Tuning a minibinder against a nuclear transport factor 2 family protein

The starting design is a 64-residue minibinder whose three helices rest against helix, loop and strand residues of a nuclear transport factor 2 family protein from Bradyrhizobium. All structures and outcomes here come from computation, and none reflects a measured affinity.

Target sequence: MTDVLEIIRAYGAAWLEADEAERRRLLQISWSEDGAYEDPTASVVGREALIRHIADFQMRLPRTTIVLASGVDHHHGKFHFLWKMVGPDGQVSAEGRDFGEFDRDGRICRIAGFFGSPPPLPGALVF

Starting binder sequence: MTEKEKEILETAKYALIVYNKKKAGKLDEEFERAQKKVKKGLAKMNSQEWGAVFDNFDELYAAQ

This is the structural model for those sequences.
């Protein structure tokens, strides 16, 4: 049985991996075949689409490493963690948080990512 | 254009420079400056602003 941290580590490593074959191997471990990935810049479904999206991301953004900024909180097959994008000099260039779900085999089948701090609260929000 | 819209567009323009330089294998001084501009712009942006940057990137890319 692969634990949650091993799955999240393989997933994170895929985002750092420039070699497509190794990126595919890491996502075969960590990502379900039909898994849905969404963040502010992309909405893709399936492992193959995610492989391509990661390559596009690596081409469009400065060289960076993504590291966990929290442990992986989880319950009922749902998970959440904080992350940082760190450049080669150790400088943090972005932060975010991911919500996701595991499938019955323990692979990630969904991630919804959010970047930066949440927007400020508009006025007095009353229900 | 609002100031926020100008920041978003500027960040997208620098991101396109980064992309084109990487494709060309020209990791020169302009590339480094563009990278710093992208990092600086994105560091203060939330999800909606990140999305807008890359919507603009796609439009700029398609127009070149």
């Amino acid at each position: 049985m692969t634990d949650v941290l091993e799955i999240i580590r393989a997933y994170g490593a895929a985002w750092l991996e420039a070699d497509e074959a190794e990126r595919r191997r890491l996502l075969q471990i960590s990502w379900s075949e039909d898994g849905a990935y969404e963040d502010p810049t992309a909405s893709v479904v399936g492992r193959e689409a995610l492989i391509r999206h990661i390559a596009d991301f690596q081409m469009r953004l400065p060289r960076t490493t993504i590291v966990l900024a929290s442990g992986v909180d989880h319950h009922h097959g749902k998970f959440h963690f904080l992350w940082k994008m760190v450049g080669p000099d150790g400088q943090v260039s972005a932060e975010g948080r991911d919500f996701g779900e595991f499938d019955r085999d323990g692979r990630i089948c969904r991630i919804a990512g959010f970047f930066g701090s949440p927007p400020p609260l508009p006025g007095a929000l009353v229900f | 254009m609002t100031e926020k819209e100008k920041e978003i567009l500027e960040t997208a323009k620098y991101a396109l420079i980064v992309y084109n330089k990487k494709k060309a294998g020209k990791l020169d001084e302009e590339f480094e400056r563009a990278q710093k501009k992208v990092k600086k712009g994105l560091a203060k942006m939330n999800s909606q602003e990140w999305g807008a940057v890359f919507d603009n990137f796609d439009e700029l890319y398609a127009a070149q």

The binder's first helix covers the target's Met59, and its second runs past the target's Pro62, Arg63 and Ser93. The third sets Trp50 and Phe54 against a largely nonpolar patch around the target's Leu61. Each step alters the parent sequence, meaning the best design so far, and is compared with it.

Problem: What happens with methionine in place of the binder's Lys23 and asparagine in place of its Phe57?

Solution: The pair comes out far behind in the prediction. In the parent, Lys23 of the first helix touches the target's Met59, and Phe57 of the third lies against the target's Arg60. The variant has no reliable placement, and the two changes cannot be judged separately.

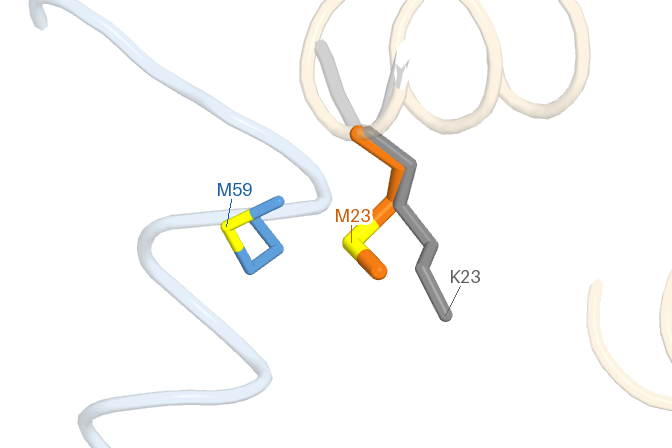
Methionine in place of Lys23 near Met59, with the old side chain gray, the new one orange and target residues blue. Dashes in these pictures mark polar contacts in a single prediction; the text goes by what most predictions agree on, which may be fewer bonds.

Problem: How does the third helix fare with leucine in place of Phe54 and glutamate in place of Asp58?

Solution: It falls far behind in the prediction. Phe54 covers the target's Thr41, Arg60 and Leu61, while Asp58 forms a salt bridge with Arg60. The variant's position is uncertain. A smaller nonpolar surface, a longer acid or both could be responsible.

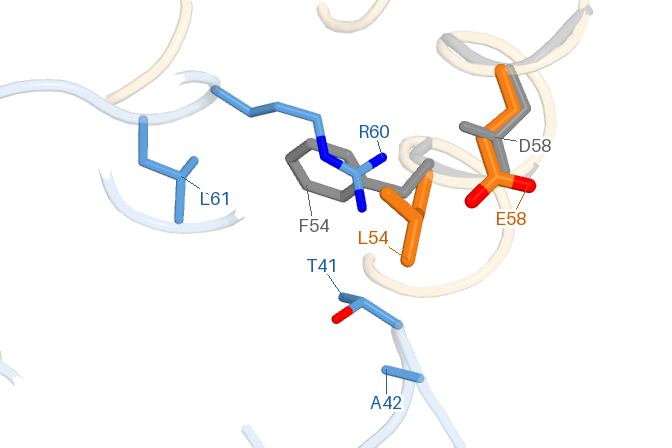
Leucine in place of Phe54 and glutamate in place of Asp58, overlaid on the parent's pose by target Thr41, Ala42, Arg60 and Leu61.

Problem: What does tryptophan in place of the binder's Asn46 do?

Solution: The prediction puts it far behind. Asn46, in the loop before the third helix, only grazes the target's Phe115, Ser117 and Pro119, and the variant finds no dependable fit. The bulky ring may crowd this edge or disturb the binder's turn.

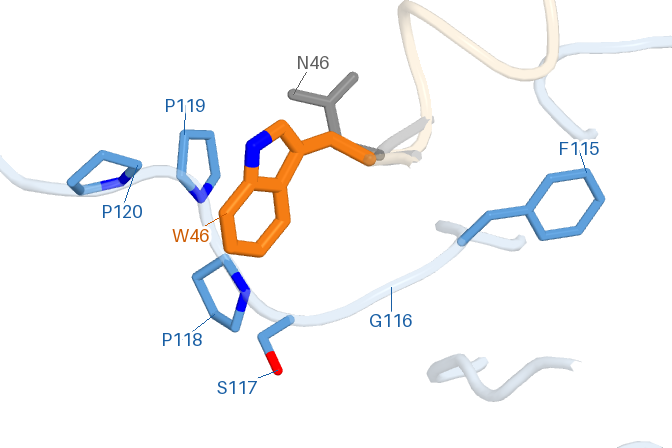
Tryptophan in place of Asn46 beside target residues Phe115 through Pro120.

Problem: What about glutamine in place of the binder's Asp58?

Solution: This change lands far behind in the prediction. Aspartate pairs with the target's Arg60, whereas glutamine is neutral and longer, and leaves the binding arrangement unresolved. Charge, length or both probably matter.

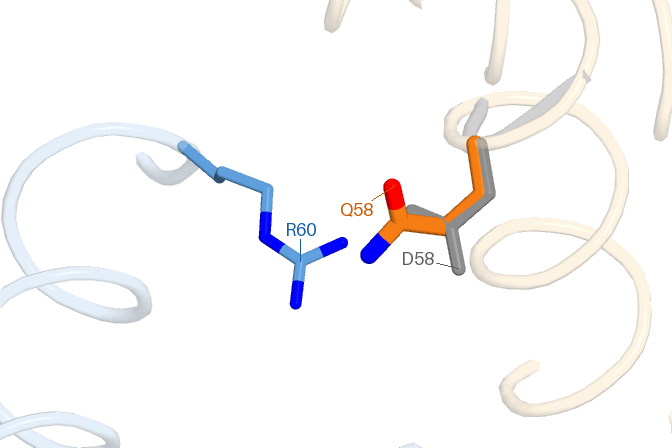
Glutamine in place of Asp58, overlaid on the parent's pose near target Arg60.

Problem: How does tryptophan in place of the binder's Phe54 compare?

Solution: It comes out ahead in the prediction and joins the parent sequence. The larger ring meets the same target residues, Thr41, Arg60 and Leu61, and plausibly covers them more fully. Contacts also shift at the target's Pro62, which gains the binder's Val18, Lys22 and Phe31 as neighbors and loses its packing with Gln35. Lys22 gives up its hydrogen bonds to the backbone of the target's Gln58 and Leu61.

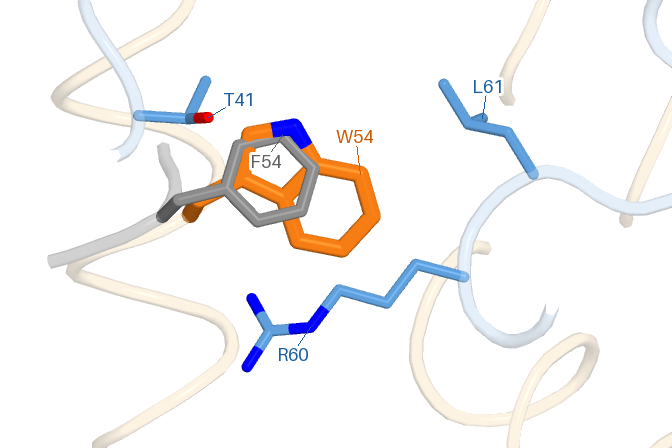
Tryptophan in place of Phe54 with target Thr41, Arg60 and Leu61.

Problem: What follows from proline in place of Ala43, late in the binder's second helix?

Solution: The design drops far behind in the prediction. Both residues touch the target's Ser93, but proline lacks a backbone amide hydrogen and may distort the helix. The binder's Val18, Lys22 and Phe31 leave the target's Pro62, while the earlier Lys22 hydrogen bonds and Gln35 packing return.

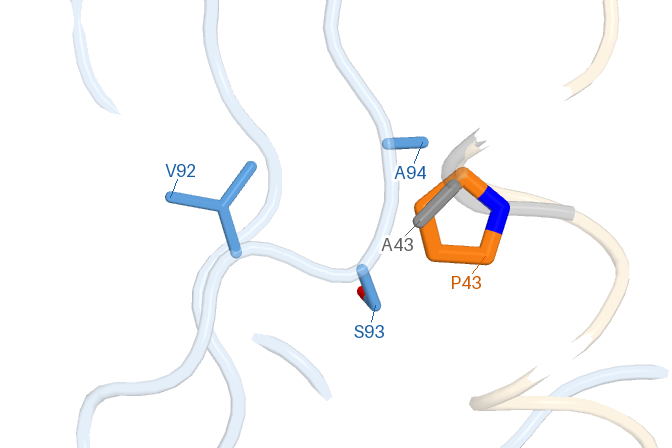
Proline in place of Ala43 beside target Val92, Ser93 and Ala94.

Problem: What is the effect of glutamate in place of the binder's Asp58, this time alone?

Solution: It finishes far behind in the prediction, even though the salt bridge with the target's Arg60 survives. The binder's Tyr19 loses touch with Arg60, and its Val18 and Lys22 with the target's Pro62. Glutamate and glutamine are both a carbon longer than aspartate, which suggests that this position needs a short reach.

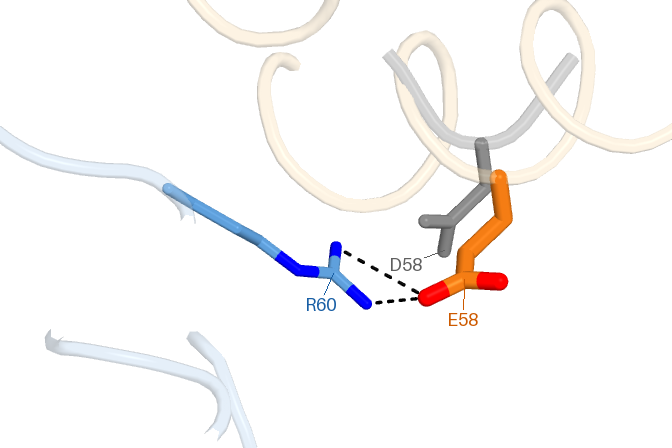
Glutamate in place of Asp58 next to target Arg60.

Problem: How does the binder respond to phenylalanine in place of its Trp50?

Solution: It comes out behind in the prediction. From the third helix, tryptophan spans the target's Leu61, Met85, Ala94 and Phe115. Phenylalanine keeps only Phe115 of these and picks up Thr41, so the smaller ring apparently leaves part of the nonpolar patch unfilled.

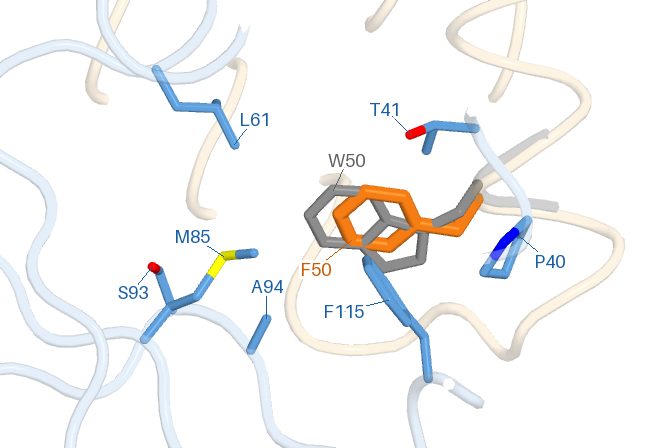
Phenylalanine in place of Trp50 among target Pro40, Thr41, Leu61, Met85, Ser93, Ala94 and Phe115.

Problem: What comes of glutamine in place of the binder's Tyr19 and glutamate in place of its Trp54?

Solution: Together they are far behind in the prediction. Tyr19 of the first helix rests on the target's Met59 and Arg60, and Trp54 on Thr41, Arg60 and Leu61. No trustworthy complex emerges with the polar replacements. Lost aromatic surface is a likely cause, though each change's share is unknown.

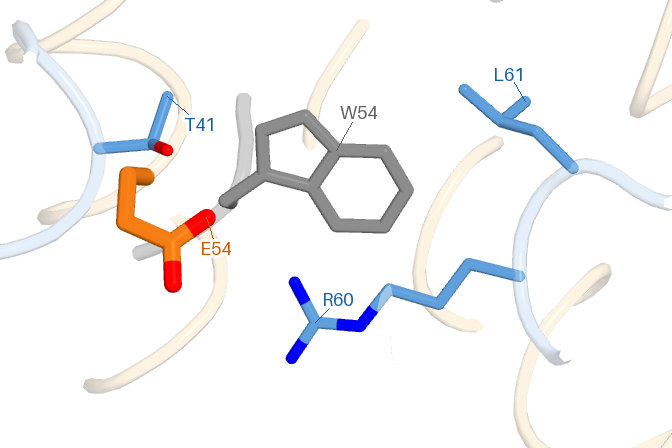
Glutamate in place of Trp54 with target Thr41, Arg60 and Leu61.

Problem: What if glutamate in place of the binder's Gln35 accompanies phenylalanine in place of its Trp50?

Solution: The combination ends up behind in the prediction. Gln35, on the second helix, hydrogen-bonds to the target's Arg63 and the backbone of Pro62. Glutamate lies against both and forms a salt bridge with Arg63. Phe50 again misses the target's Leu61, Met85 and Ala94, and the binder's Val18, Lys22 and Phe31 come off Pro62. The result resembles Phe50 alone, so the new charge pair brings no evident rescue.

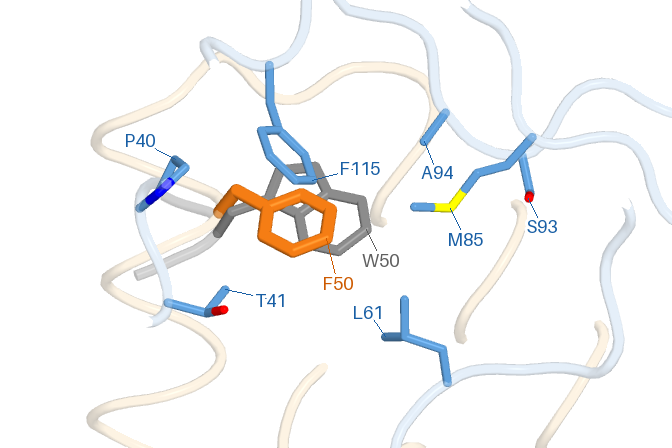
Phenylalanine in place of Trp50 near target Pro40, Thr41, Leu61, Met85, Ser93, Ala94 and Phe115.

Problem: Where do alanine in place of the binder's Lys22 and proline in place of its Phe31 leave the design?

Solution: They leave it far behind in the prediction. Lys22 touches the target's Met59 and Pro62, and Phe31 meets Pro62 from the second helix. The variant cannot be placed with confidence. Both changes remove surface that covers Pro62, and the new proline may also bend its helix.

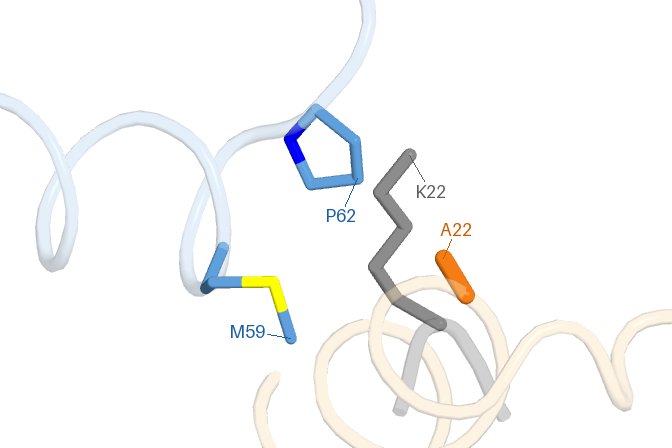
Alanine in place of Lys22, overlaid on the parent's pose by target Met59 and Pro62.

Problem: What results from glutamate in place of the binder's Lys23 and arginine in place of its Glu32?

Solution: The prediction places the pair far behind. Glu23 still touches the target's Met59. On the second helix, however, Arg32 has no lasting contact where Glu32 forms a salt bridge with the target's Arg63, and the binder's Gln35 loses its hydrogen bond to that arginine. Repulsion between like charges is plausible, but neither change is tested alone.

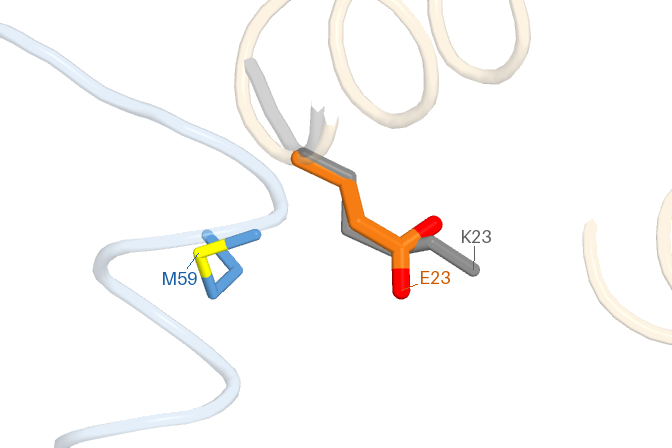
Glutamate in place of Lys23 beside target Met59.

Problem: How does glutamate in place of the binder's Phe57 perform?

Solution: It comes out far behind in the prediction. The ring's contact with the target's Arg60 gives way to a salt bridge. That arginine already pairs with the binder's Asp58, and seems better served here by a flat aromatic face than by another acid.

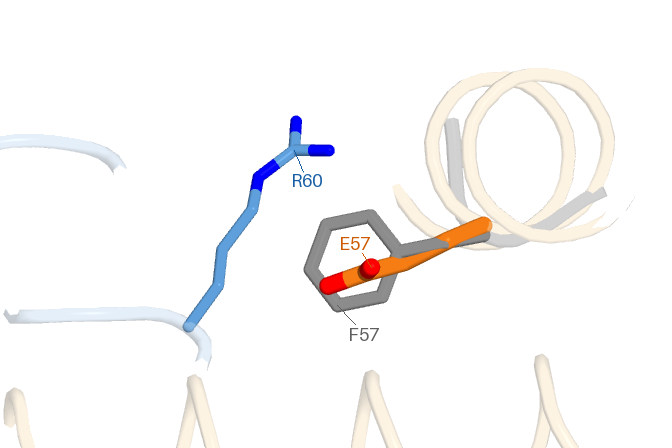
Glutamate in place of Phe57 next to target Arg60.

Problem: What happens to the second helix with methionine in place of Phe31 and proline in place of Gln35?

Solution: The variant sits far behind in the prediction. In the parent, Phe31 covers the target's Pro62, and Gln35 hydrogen-bonds to that residue's backbone and to Arg63. No dependable arrangement is found for the variant. Proline cannot supply those side-chain bonds and may kink the helix, while methionine's own effect stays unknown.

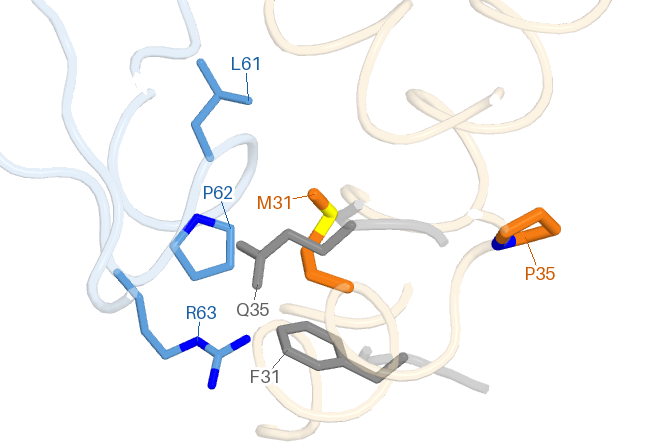
Methionine in place of Phe31 and proline in place of Gln35, overlaid on the parent's pose by target Leu61, Pro62 and Arg63.

Problem: What does tyrosine in place of the binder's Trp54 do?

Solution: Tyrosine comes out behind in the prediction. It keeps the target's Thr41 and Arg60 but loses Leu61, and the binder's Val18, Lys22 and Phe31 slip off the target's Pro62. As with phenylalanine, a single ring seems to fill this space less well than tryptophan's fused pair.

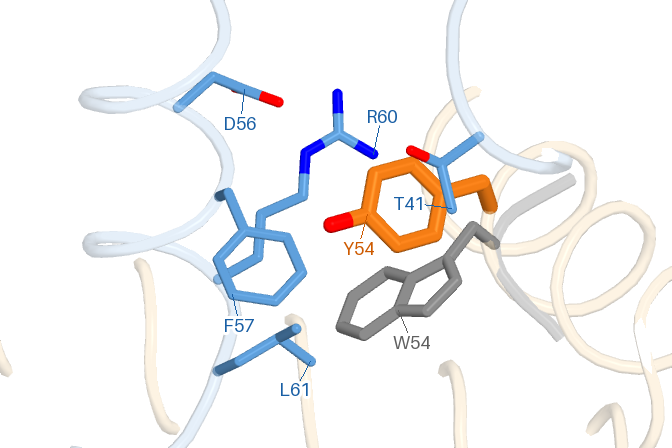
Tyrosine in place of Trp54 among target Thr41, Asp56, Phe57, Arg60 and Leu61.

Problem: How about aspartate in place of the binder's Glu32?

Solution: It is about level in the prediction, and the parent sequence keeps glutamate. The shorter acid still forms a salt bridge with the target's Arg63, although the binder's Gln35 loses its hydrogen bond there. Length seems to matter less here than at binder position 58.

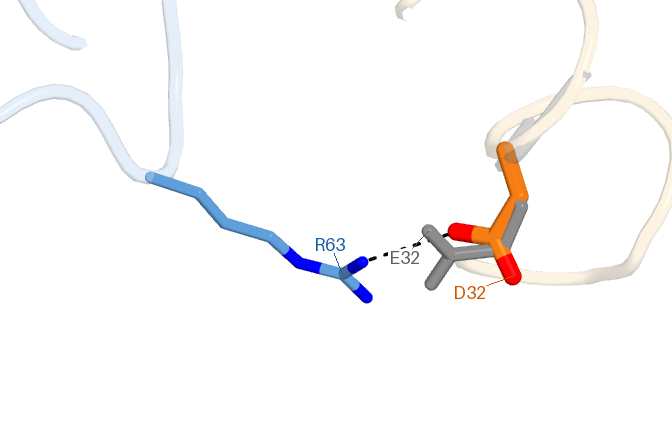
Aspartate in place of Glu32 near target Arg63.

Problem: What is the outcome with tyrosine in place of the binder's Lys22 and asparagine in place of its Lys39?

Solution: The pair comes out far ahead in the prediction, and both changes are kept. Tyr22 meets the target's Met59 and Pro62 as lysine does, but with a broad ring suited to their nonpolar surfaces. Asn39, on the second helix, keeps contact with the target's Ser93 and drops lysine's hydrogen bond to Thr64. The binder's Leu42 now reaches the target's Leu61. Closer nonpolar packing may explain the gain, but neither change can be credited alone.

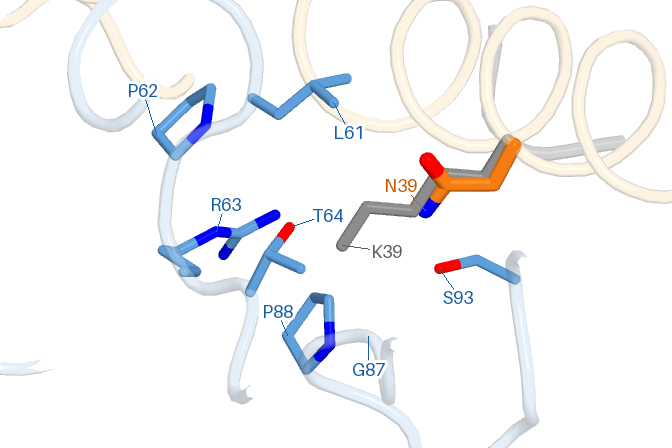
Asparagine in place of Lys39 among target Leu61, Pro62, Arg63, Thr64, Gly87, Pro88 and Ser93.

This design, carrying Tyr22, Asn39 and Trp54, is the best overall. It is far ahead of the start in the prediction, and its interface is modelled with confidence.

Final binder sequence: MTEKEKEILETAKYALIVYNKYKAGKLDEEFERAQKKVNKGLAKMNSQEWGAVWDNFDELYAAQ

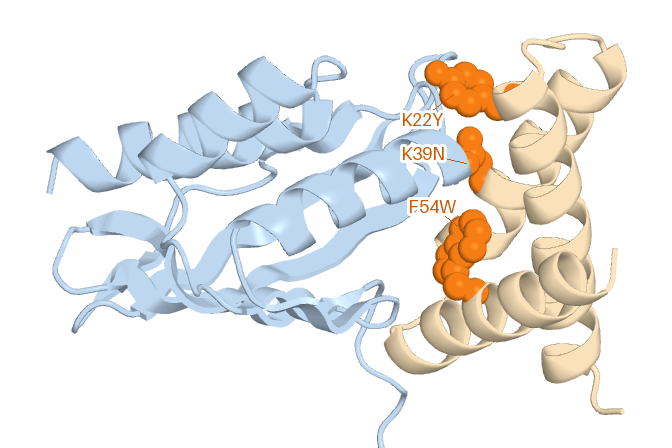
The final complex, with the target pale blue, the binder pale orange and side chains that differ from the start as orange spheres.

Against this target, the predictions favor large aromatic side chains on the binder's third helix: tryptophan at 50 for the target's Leu61, Met85, Ala94 and Phe115, and tryptophan at 54 for its Thr41, Arg60 and Leu61. The target's Arg60 is best met by a ring at binder position 57 and a short acid at 58, while its Arg63 accepts either acid at 32.

The favored design also covers the target's Met59 and Pro62 with Val18, Tyr19, Tyr22 and Phe31, and anchors its backbone to the target's Ser93 and Phe115 through Ala43 and Ser47. These contacts are less directly tested, and Tyr22 is supported only together with Asn39.

The predictions argue against smaller rings at binder positions 50 and 54, longer side chains at 58, tryptophan at 46, proline in the second helix, and trading the ring at 57 for a salt bridge.